User: The target is T cell receptor beta variable 6-2: MSLGLLCCGAFSLLWAGPVNAGVTQTPKFRVLKTGQSMTLLCAQDMNHEYMYWYRQDPGMGLRLIHYSVGEGTTAKGEVPDGYNVSRLKKQNFLLGLESAAPSQTSVYFCASSY
The starting antibody Fv, numbered sequentially along each chain, is: VH: QVQLQQSGAELSKPGASVKMSCKASGYTFTSNSMHWIKQRPGQGLEWIGYIRPRNGDTEYNQNFKDKATLTADKSSSTAYMELSSLTSEDSAVYYCARFSAAFDYWGQGTTLTVSS VL: DIQLTQSPSSLAVSAGDNVTMSCKSSQSLLDEDEEQNKLAWYQQKPGQSPKLLIYWAKYEASGVPDRFTGSGSGTDFTLTISRVQVEDLAIYYCHQSRDGHTFGGGTKLEIK

Folding the sequences together gives this model.
């Protein structure tokens, strides 16, 4: 599990957590303008089938955005609106913000599992 | 799973208009921009523009801003491109393609023939 | 406007050969926010739609054989095909998405 922060609107920054063995996020944090496009990469070298993107916000815990049960497939999570995902290679799970909104200021993490 | 199914071949006359479609399935239609690409016979690829189905935003290649009109219908998960004032230069195969980090899924193409 | 120049325009090789083709950009394709070079490679076989091979210069798309490798950064990019197969007969296009969208002119690969 890796941690990352994406900020929209004027500014918000949080860099959190070490890179977990076998799972990395790129970039680890960025400040975006409203309307800007941005894609995050989650990479894992553990040959895991499942990959997940979450967001964490104060008082709300982890909320699943999207997940993937294998290469070439994706599924909606609890809060998918405003995000897209792509699983073109088993090792890589992309999270896209087509047009960043202030409500998407958050801490993002990916995870993987068998 | 992700599939982009384009409408069939079109035969048109100079000066007319044509509207072709691209029906998406296997993903949330409103989550990605939909792009259109032109390929003339024996030629390379030329980007036309995109539409964001979520809100209707469009962007066009300068060369196509007076030629192409992009629309989308969220209820049918279908993107459309209308080409106006057709000339022989518009004879080509037209692809729709979904964008994420690149054009990861393409339609099969719609062939347009403009004959005098 | 970002222009892409591919070279060579065509080449013919024997099956089993290694092939390298180039894509050069008029401007850097590195996006500092994503920390990725916004360059992709596509294969178009006769009569077919383009198929994504490589995104962000070096990442393989689904179903792409290991013999296809993308490399390069900034303005200079390379697609390498090791142990070329007969089915690799195609035109290869590079594409930038750093600022708008532009395709290179293509490299036609023929098998002798």
């Amino acid at each position: 599990m890796s941690l990352g922060l994406l900020c929209c609107g004027a500014f918000s920054l949080l860099w959190a957590g070490p890179v977990n063995a076998g799972v990395t996020q790129t970039p680890k944090f960025r400040v975006l303008k409203t309307g800007q496009s941005m894609t995050l990469l989650c990479a894992q070298d553990m040959n895991h089938e499942y990959m997940y993107w979450y967001r964490q916000d104060p008082g709300m815990g982890l909320r699943l955005i999207h997940y993937s049960v294998g290469e070439g497939t994706t599924a909606k999570g609890e809060v998918p609106d405003g995000y897209n995902v792509s699983r073109l290679k088993k090792q890589n799970f992309l999270l896209g913000l087509e047009s960043a909104a202030p409500s998407q200021t958050s801490v993002y993490f990916c995870a993987s599992s068998y | 799973q992700v599939q982009l199914q384009q409408s069939g071949a079109e035969l048109s006359k100079p000066g007319a208009s044509v509207k072709m479609s691209c029906k998406a399935s296997g993903y949330t239609f409103t989550s990605n921009s939909m792009h259109w690409i032109k390929q003339r016979p024996g030629q390379g690829l030329e980007w036309i523009g995109y539409i964001r189905p979520r809100n209707g935003d469009t962007e066009y290649n300068q060369n196509f801003k007076d030629k192409a009109t992009l629309t989308a219908d969220k209820s049918s998960s279908t993107a459309y491109m209308e080409l106006s004032s057709l000339t022989s230069e518009d004879s080509a195969v037209y692809y729709c393609a979904r964008f994420s980090a690149a054009f990861d899924y393409w339609g099969q193409g719609t062939t347009l023939t403009v004959s005098s | 406007d970002i222009q892409l120049t591919q070279s060579p325009s065509s080449l013919a090789v024997s099956a089993g050969d290694n092939v390298t083709m180039s894509c050069k950009s008029s401007q850097s394709l590195l996006d500092e926010d994503e920390e990725q070079n916004k360059l992709a490679w596509y294969q178009q076989k006769p009569g077919q739609s383009p198929k994504l091979l490589i995104y962000w210069a070096k990442y393989e798309a689904s179903g792409v054989p290991d013999r296809f490798t993308g490399s390069g950064s900034g303005t200079d990019f390379t697609l390498t095909i090791s142990r070329v197969q007969v089915e690799d007969l195609a035109i290869y296009y590079c594409h930038q998405s750093r600022d708008g969208h532009t395709f290179g002119g293509g490299t036609k690969l023929e098998i002798k």

Expert: All structures here are modeled, so every effect on binding is a prediction rather than a measurement.

User: With H: and L: marking the binder's heavy and light chains, and target residues unprefixed, estimate whether H:R52Y improves, impairs or maintains binding.

Expert: It likely maintains it, so the starting design remains the reference. In CDR-H2, the arginine lies against E98 and hydrogen-bonds to its backbone. Tyrosine gives up that bond but covers both E98 and S99. H:S33 loses its backbone bond to E98, while H:R54 gains contact with D81 and G82. Added surface contact may offset the lost bonds.

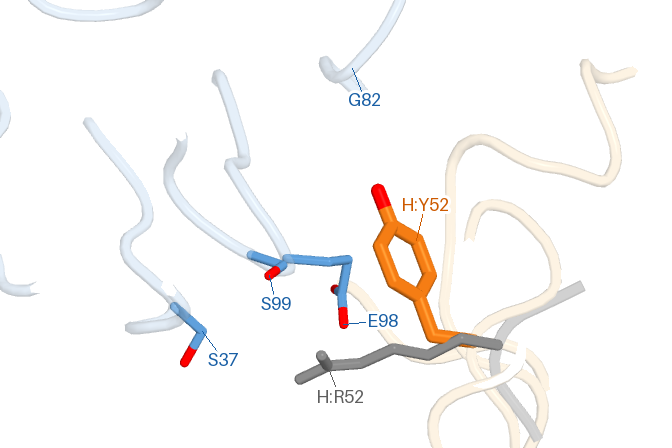
H:R52Y near S37, G82, E98 and S99, with the old side chain gray, the new one orange and target residues blue. Each close-up shows one of several predicted models, with close polar atoms joined by dashes; the text goes by what most predictions agree on, which may be fewer bonds.

User: Is L:E32G deleterious to binding of the target?

Expert: Yes, it is predicted to be deleterious. This CDR-L1 glutamate bonds to R30 through its backbone, whereas glycine makes no lasting contact. L:D33 also loses hydrogen bonds to R30 and Q36, and L:E35 its salt bridge to R30. Glycine's flexibility may unsettle this acidic loop.

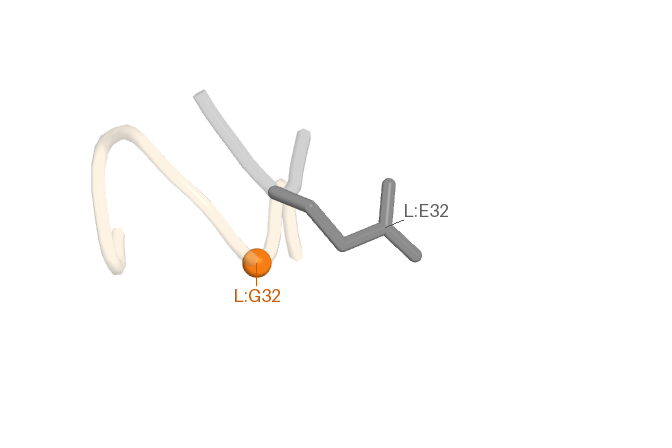
L:E32G, with no target residue close enough to be drawn.

User: Would the binder bind better or worse after L:S62Y?

Expert: Neither; predicted binding is similar, and the reference stands. This CDR-L2 serine touches E71 and L88 and hydrogen-bonds to E71. Tyrosine loses that bond but reaches G72, while H:T28 slips off K76. Both residues pair backbone to backbone with L88, which may explain the tolerance.

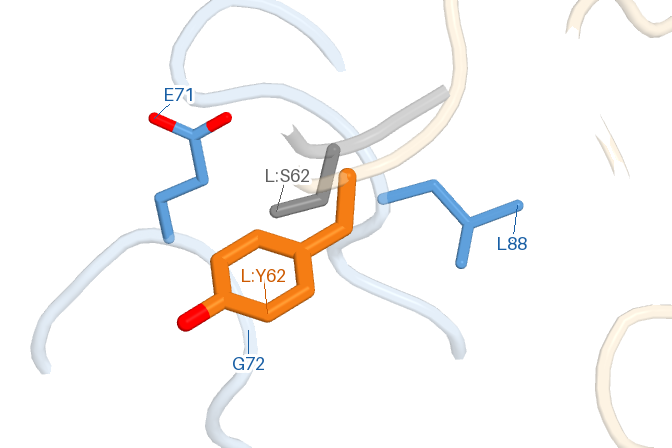
L:S62Y beside E71, G72 and L88.

User: Does L:W56I give better affinity than the reference has?

Expert: No, predicted affinity is poorer. The CDR-L2 tryptophan rests against T39 and L94, but isoleucine only grazes L94. CDR-L1 contacts also shift: L:E32 and L:D33 lose hydrogen bonds, while L:E34 gains a salt bridge to R30 and L:Q36 bonds to the T39 backbone. Hydrophobicity alone seems insufficient here without the broad ring.

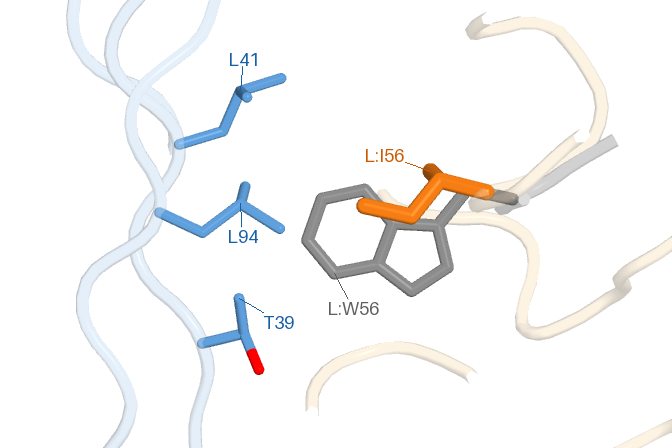
L:W56I facing T39, L41 and L94.

User: What's the binding verdict on H:R52N + L:E32D + L:E34D?

Expert: Unfavorable: predicted binding is far weaker. In the reference, H:R52 bonds to the E98 backbone, L:E32 to R30, and L:E34 to the T39 backbone while touching M38. All the replacements are shorter, so lost reach could matter. But the variant cannot be placed reliably on the target, leaving its contacts unknown, and no single swap can be blamed.

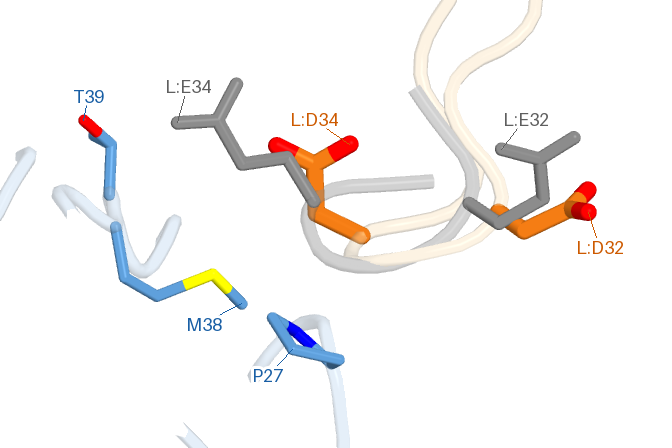
L:E32D + L:E34D near P27, M38 and T39.

User: Weaker or stronger: the binder with L:Y59R?

Expert: Weaker, by prediction. The CDR-L2 tyrosine leans on L41, while arginine merely brushes L41 and N92. Elsewhere, H:T28 gains a hydrogen bond to K76 and L:E35 leaves P27. A flexible, charged side chain is probably a poorer partner for leucine than an aromatic ring.

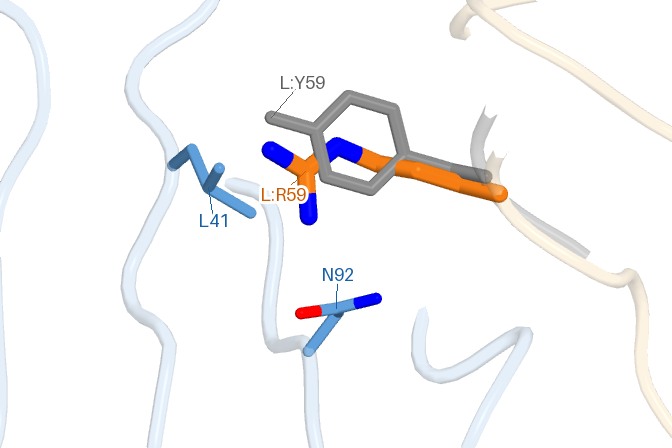
L:Y59R next to L41 and N92.

User: Estimate whether H:S33F + H:D104F + H:Y105W improves, impairs or maintains binding.

Expert: It likely impairs binding, by a large margin. In CDR-H1, H:F33 touches E98 and S99 and keeps the backbone bond to E98, but lacks serine's side-chain bond. In CDR-H3, H:D104 bonds to S86 and touches L88, whereas phenylalanine has no stable contact. H:W105 just skims L88, where tyrosine has no steady partner.

The H:R52 bond to E98 and the L:E60 salt bridge to K89 also disappear. Trading polar contacts for bulk may be the problem, though the swaps' effects cannot be separated.

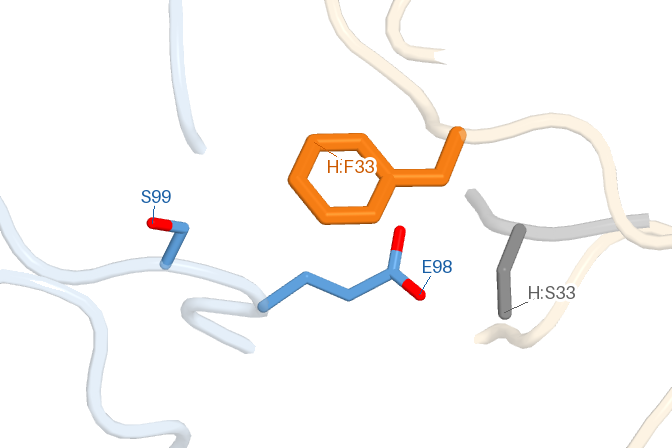
H:S33F against E98 and S99.

User: Is H:S100I deleterious to binding of the target?

Expert: No, it is predicted to be advantageous, and this becomes the reference. The CDR-H3 serine hardly reaches T39 and S86, while isoleucine nestles against N84, V85, S86 and L94. Its branched, nonpolar side chain probably fills spare room over these strands. The gain comes despite L:E32 and L:D33 losing their hydrogen bonds to R30 and Q36, so those bonds appear dispensable in this setting.

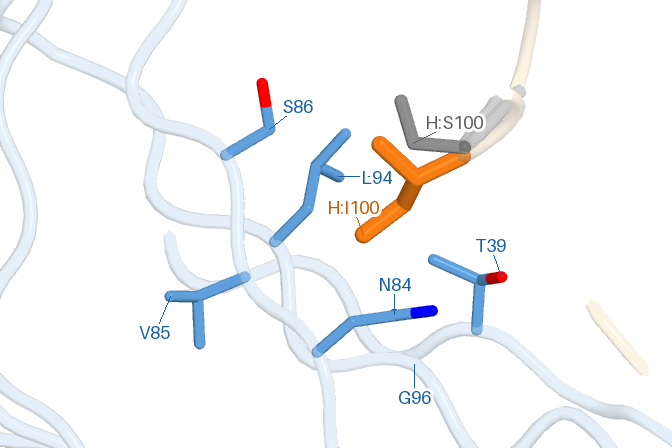
H:S100I among T39, N84, V85, S86, L94 and G96.

User: Would the binder bind better or worse after H:R52G?

Expert: Worse, the prediction suggests. Arginine's bond to the E98 backbone goes, and glycine offers no contact in return, although H:S31 picks up a bond to the Y83 backbone. Since tyrosine is tolerated here, the position seems to need a side chain that reaches E98, rather than a positive charge.

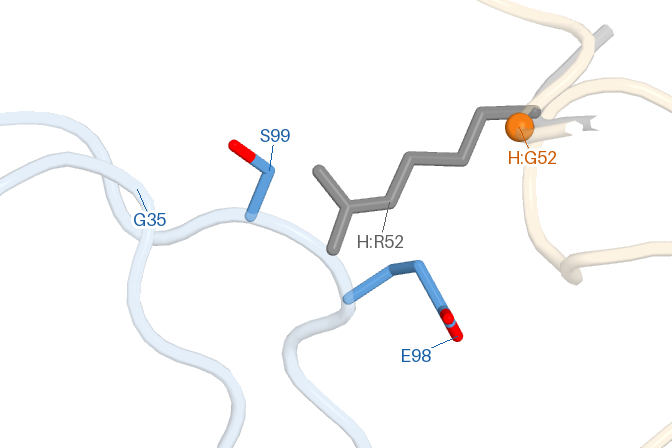
H:R52G near G35, E98 and S99.

User: Does L:S62N give better affinity than the reference has?

Expert: No, predicted affinity is about equal, so serine stays. Asparagine drops the hydrogen bond to E71 but still touches E71 and L88 and keeps the backbone pairing with L88. As with tyrosine, serine's side-chain bond appears to count for little.

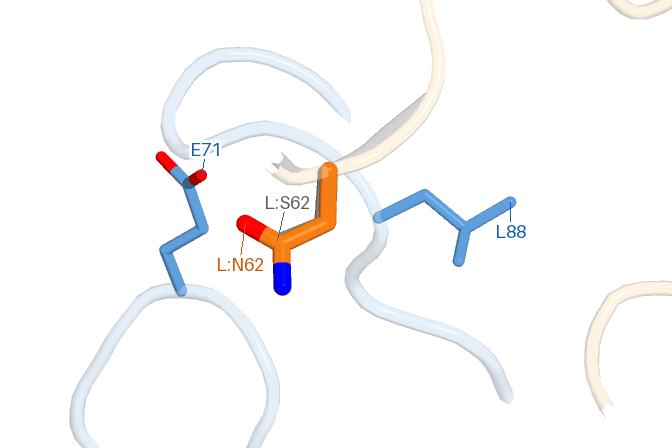
L:S62N beside E71 and L88.

User: What's the binding verdict on L:E35S?

Expert: Indifferent: no real change is predicted, and the swap is not kept. In the current reference, this CDR-L1 glutamate lies along T26 and P27, without its original salt bridge to R30. Serine retains only a faint contact with T26, suggesting that this patch contributes little.

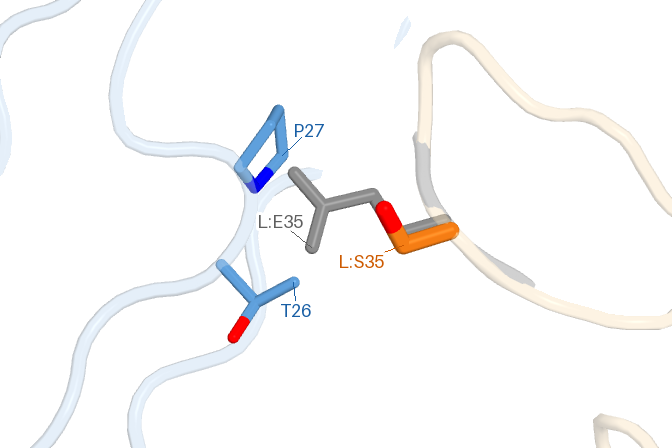
L:E35S near T26 and P27.

User: Weaker or stronger: the binder with H:S31N + H:N32Y + H:R52Y?

Expert: Stronger, as modeled, and this step sets a new reference. In CDR-H1, H:S31 contacts N84. Asparagine keeps the backbone bond to N84, rests against Y83 and hydrogen-bonds to the backbones of P80, G82 and Y83. H:Y32 preserves the old asparagine's contact with N84 and adds a bond to the V85 backbone. H:Y52 again trades arginine's bond for contact with E98 and S99.

H:R54 meets D81 and G82, while the H:S33 backbone bond to E98, the H:D104 bond to S86 and the L:Y59 contact with L41 are lost. H:R52Y alone is neutral on the starting design, so the CDR-H1 bonds plausibly drive the gain, but neither swap there is tested alone.

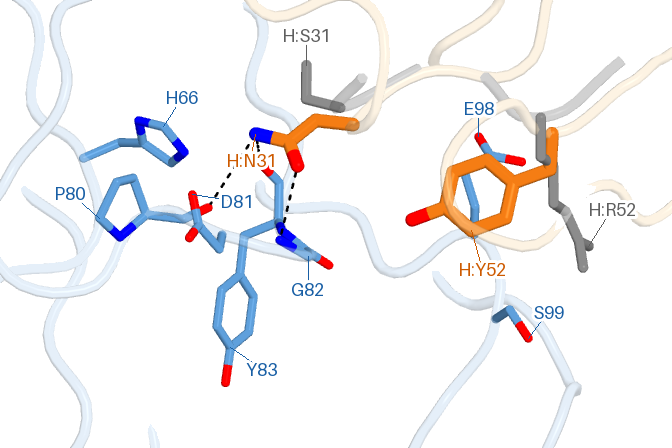
H:S31N + H:R52Y with H66, P80, D81, G82, Y83, E98 and S99.

User: Estimate whether L:Y55V improves, impairs or maintains binding.

Expert: It likely improves binding, and the reference now includes it. This framework tyrosine, just before CDR-L2, touches L88 and hydrogen-bonds to N92; valine keeps only the L88 contact. However, L:E60 gains a backbone pairing with K89, L:Y59 returns to L41 and L:E35 to P27. Contacts of H:D104 with L88, L:E34 with T39 and L:W56 with L41 fade. Valine's own contacts don't explain the gain, but its smaller size may let CDR-L2 settle against K89.

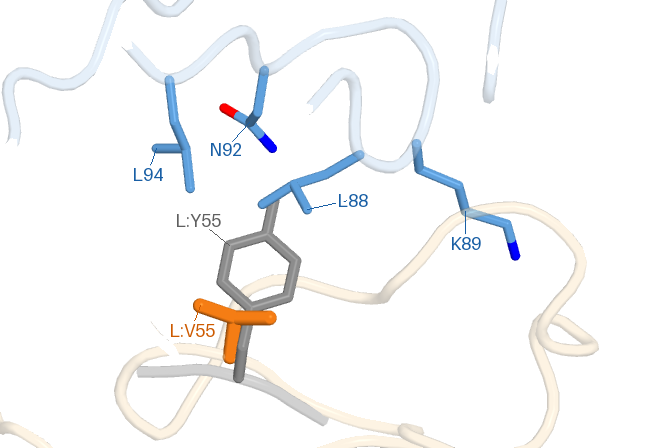
L:Y55V near L88, K89, N92 and L94.

User: Is L:E35L deleterious to binding of the target?

Expert: No, it is predicted to be neutral, so glutamate stays. Glutamate touches T26 and P27, and leucine only T26. Together with the serine result, this suggests that neither charge nor nonpolar bulk matters much here.

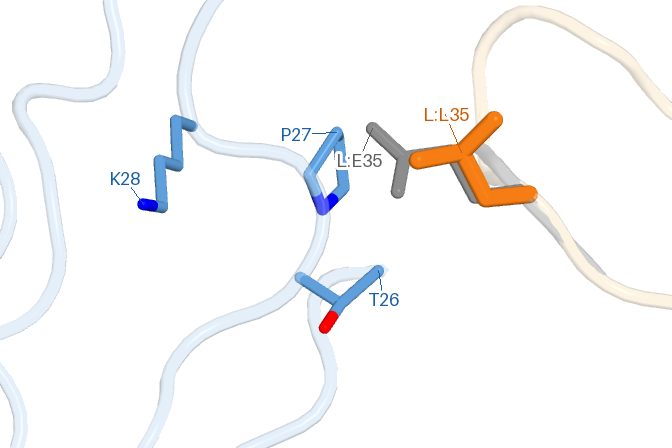
L:E35L beside T26, P27 and K28.

User: Which design comes out best overall?

Expert: The one carrying H:S31N + H:N32Y + H:R52Y + H:S100I + L:Y55V. It is predicted to bind far better than the starting design, with a confidently modeled interface.

Its sequence is: VH: QVQLQQSGAELSKPGASVKMSCKASGYTFTNYSMHWIKQRPGQGLEWIGYIYPRNGDTEYNQNFKDKATLTADKSSSTAYMELSSLTSEDSAVYYCARFIAAFDYWGQGTTLTVSS VL: DIQLTQSPSSLAVSAGDNVTMSCKSSQSLLDEDEEQNKLAWYQQKPGQSPKLLIVWAKYEASGVPDRFTGSGSGTDFTLTISRVQVEDLAIYYCHQSRDGHTFGGGTKLEIK

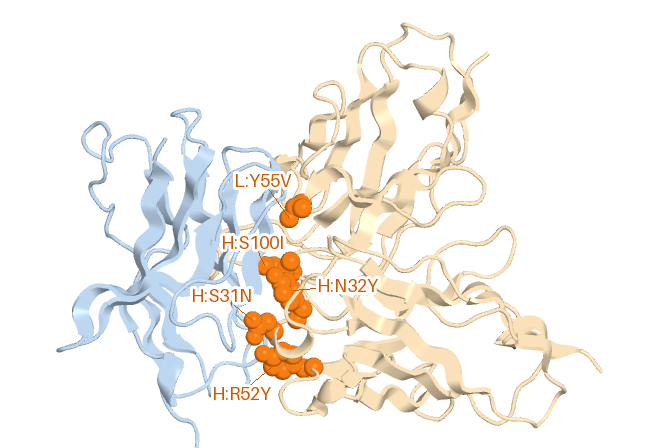
The whole final complex, with the target pale blue, the binder pale orange and side chains that differ from the start as orange spheres.

User: What does this target want from a binder?

Expert: The predictions favor nonpolar cover over the target's strands, surrounded by hydrogen bonds to its backbone. That means a branched hydrophobic residue at H:100 against N84 to S86 and L94, tryptophan at L:56 over T39 and L94, and an aromatic at L:59 against L41. At L:55, compact valine beside L88 is preferred to tyrosine, with L:E60 and L:D66 forming salt bridges to K89 nearby.

They also favor H:N31 and H:Y32, as a pair, bonding along P80 to V85, and a large residue such as arginine or tyrosine at H:52 beside E98. L:35 and L:62 tolerate varied side chains.

They disfavor glycine at H:52 or L:32, isoleucine at L:56 and arginine at L:59. Shortening H:52, L:32 and L:34 together is predicted to be very costly, as is placing bulky aromatics together at H:33, H:104 and H:105.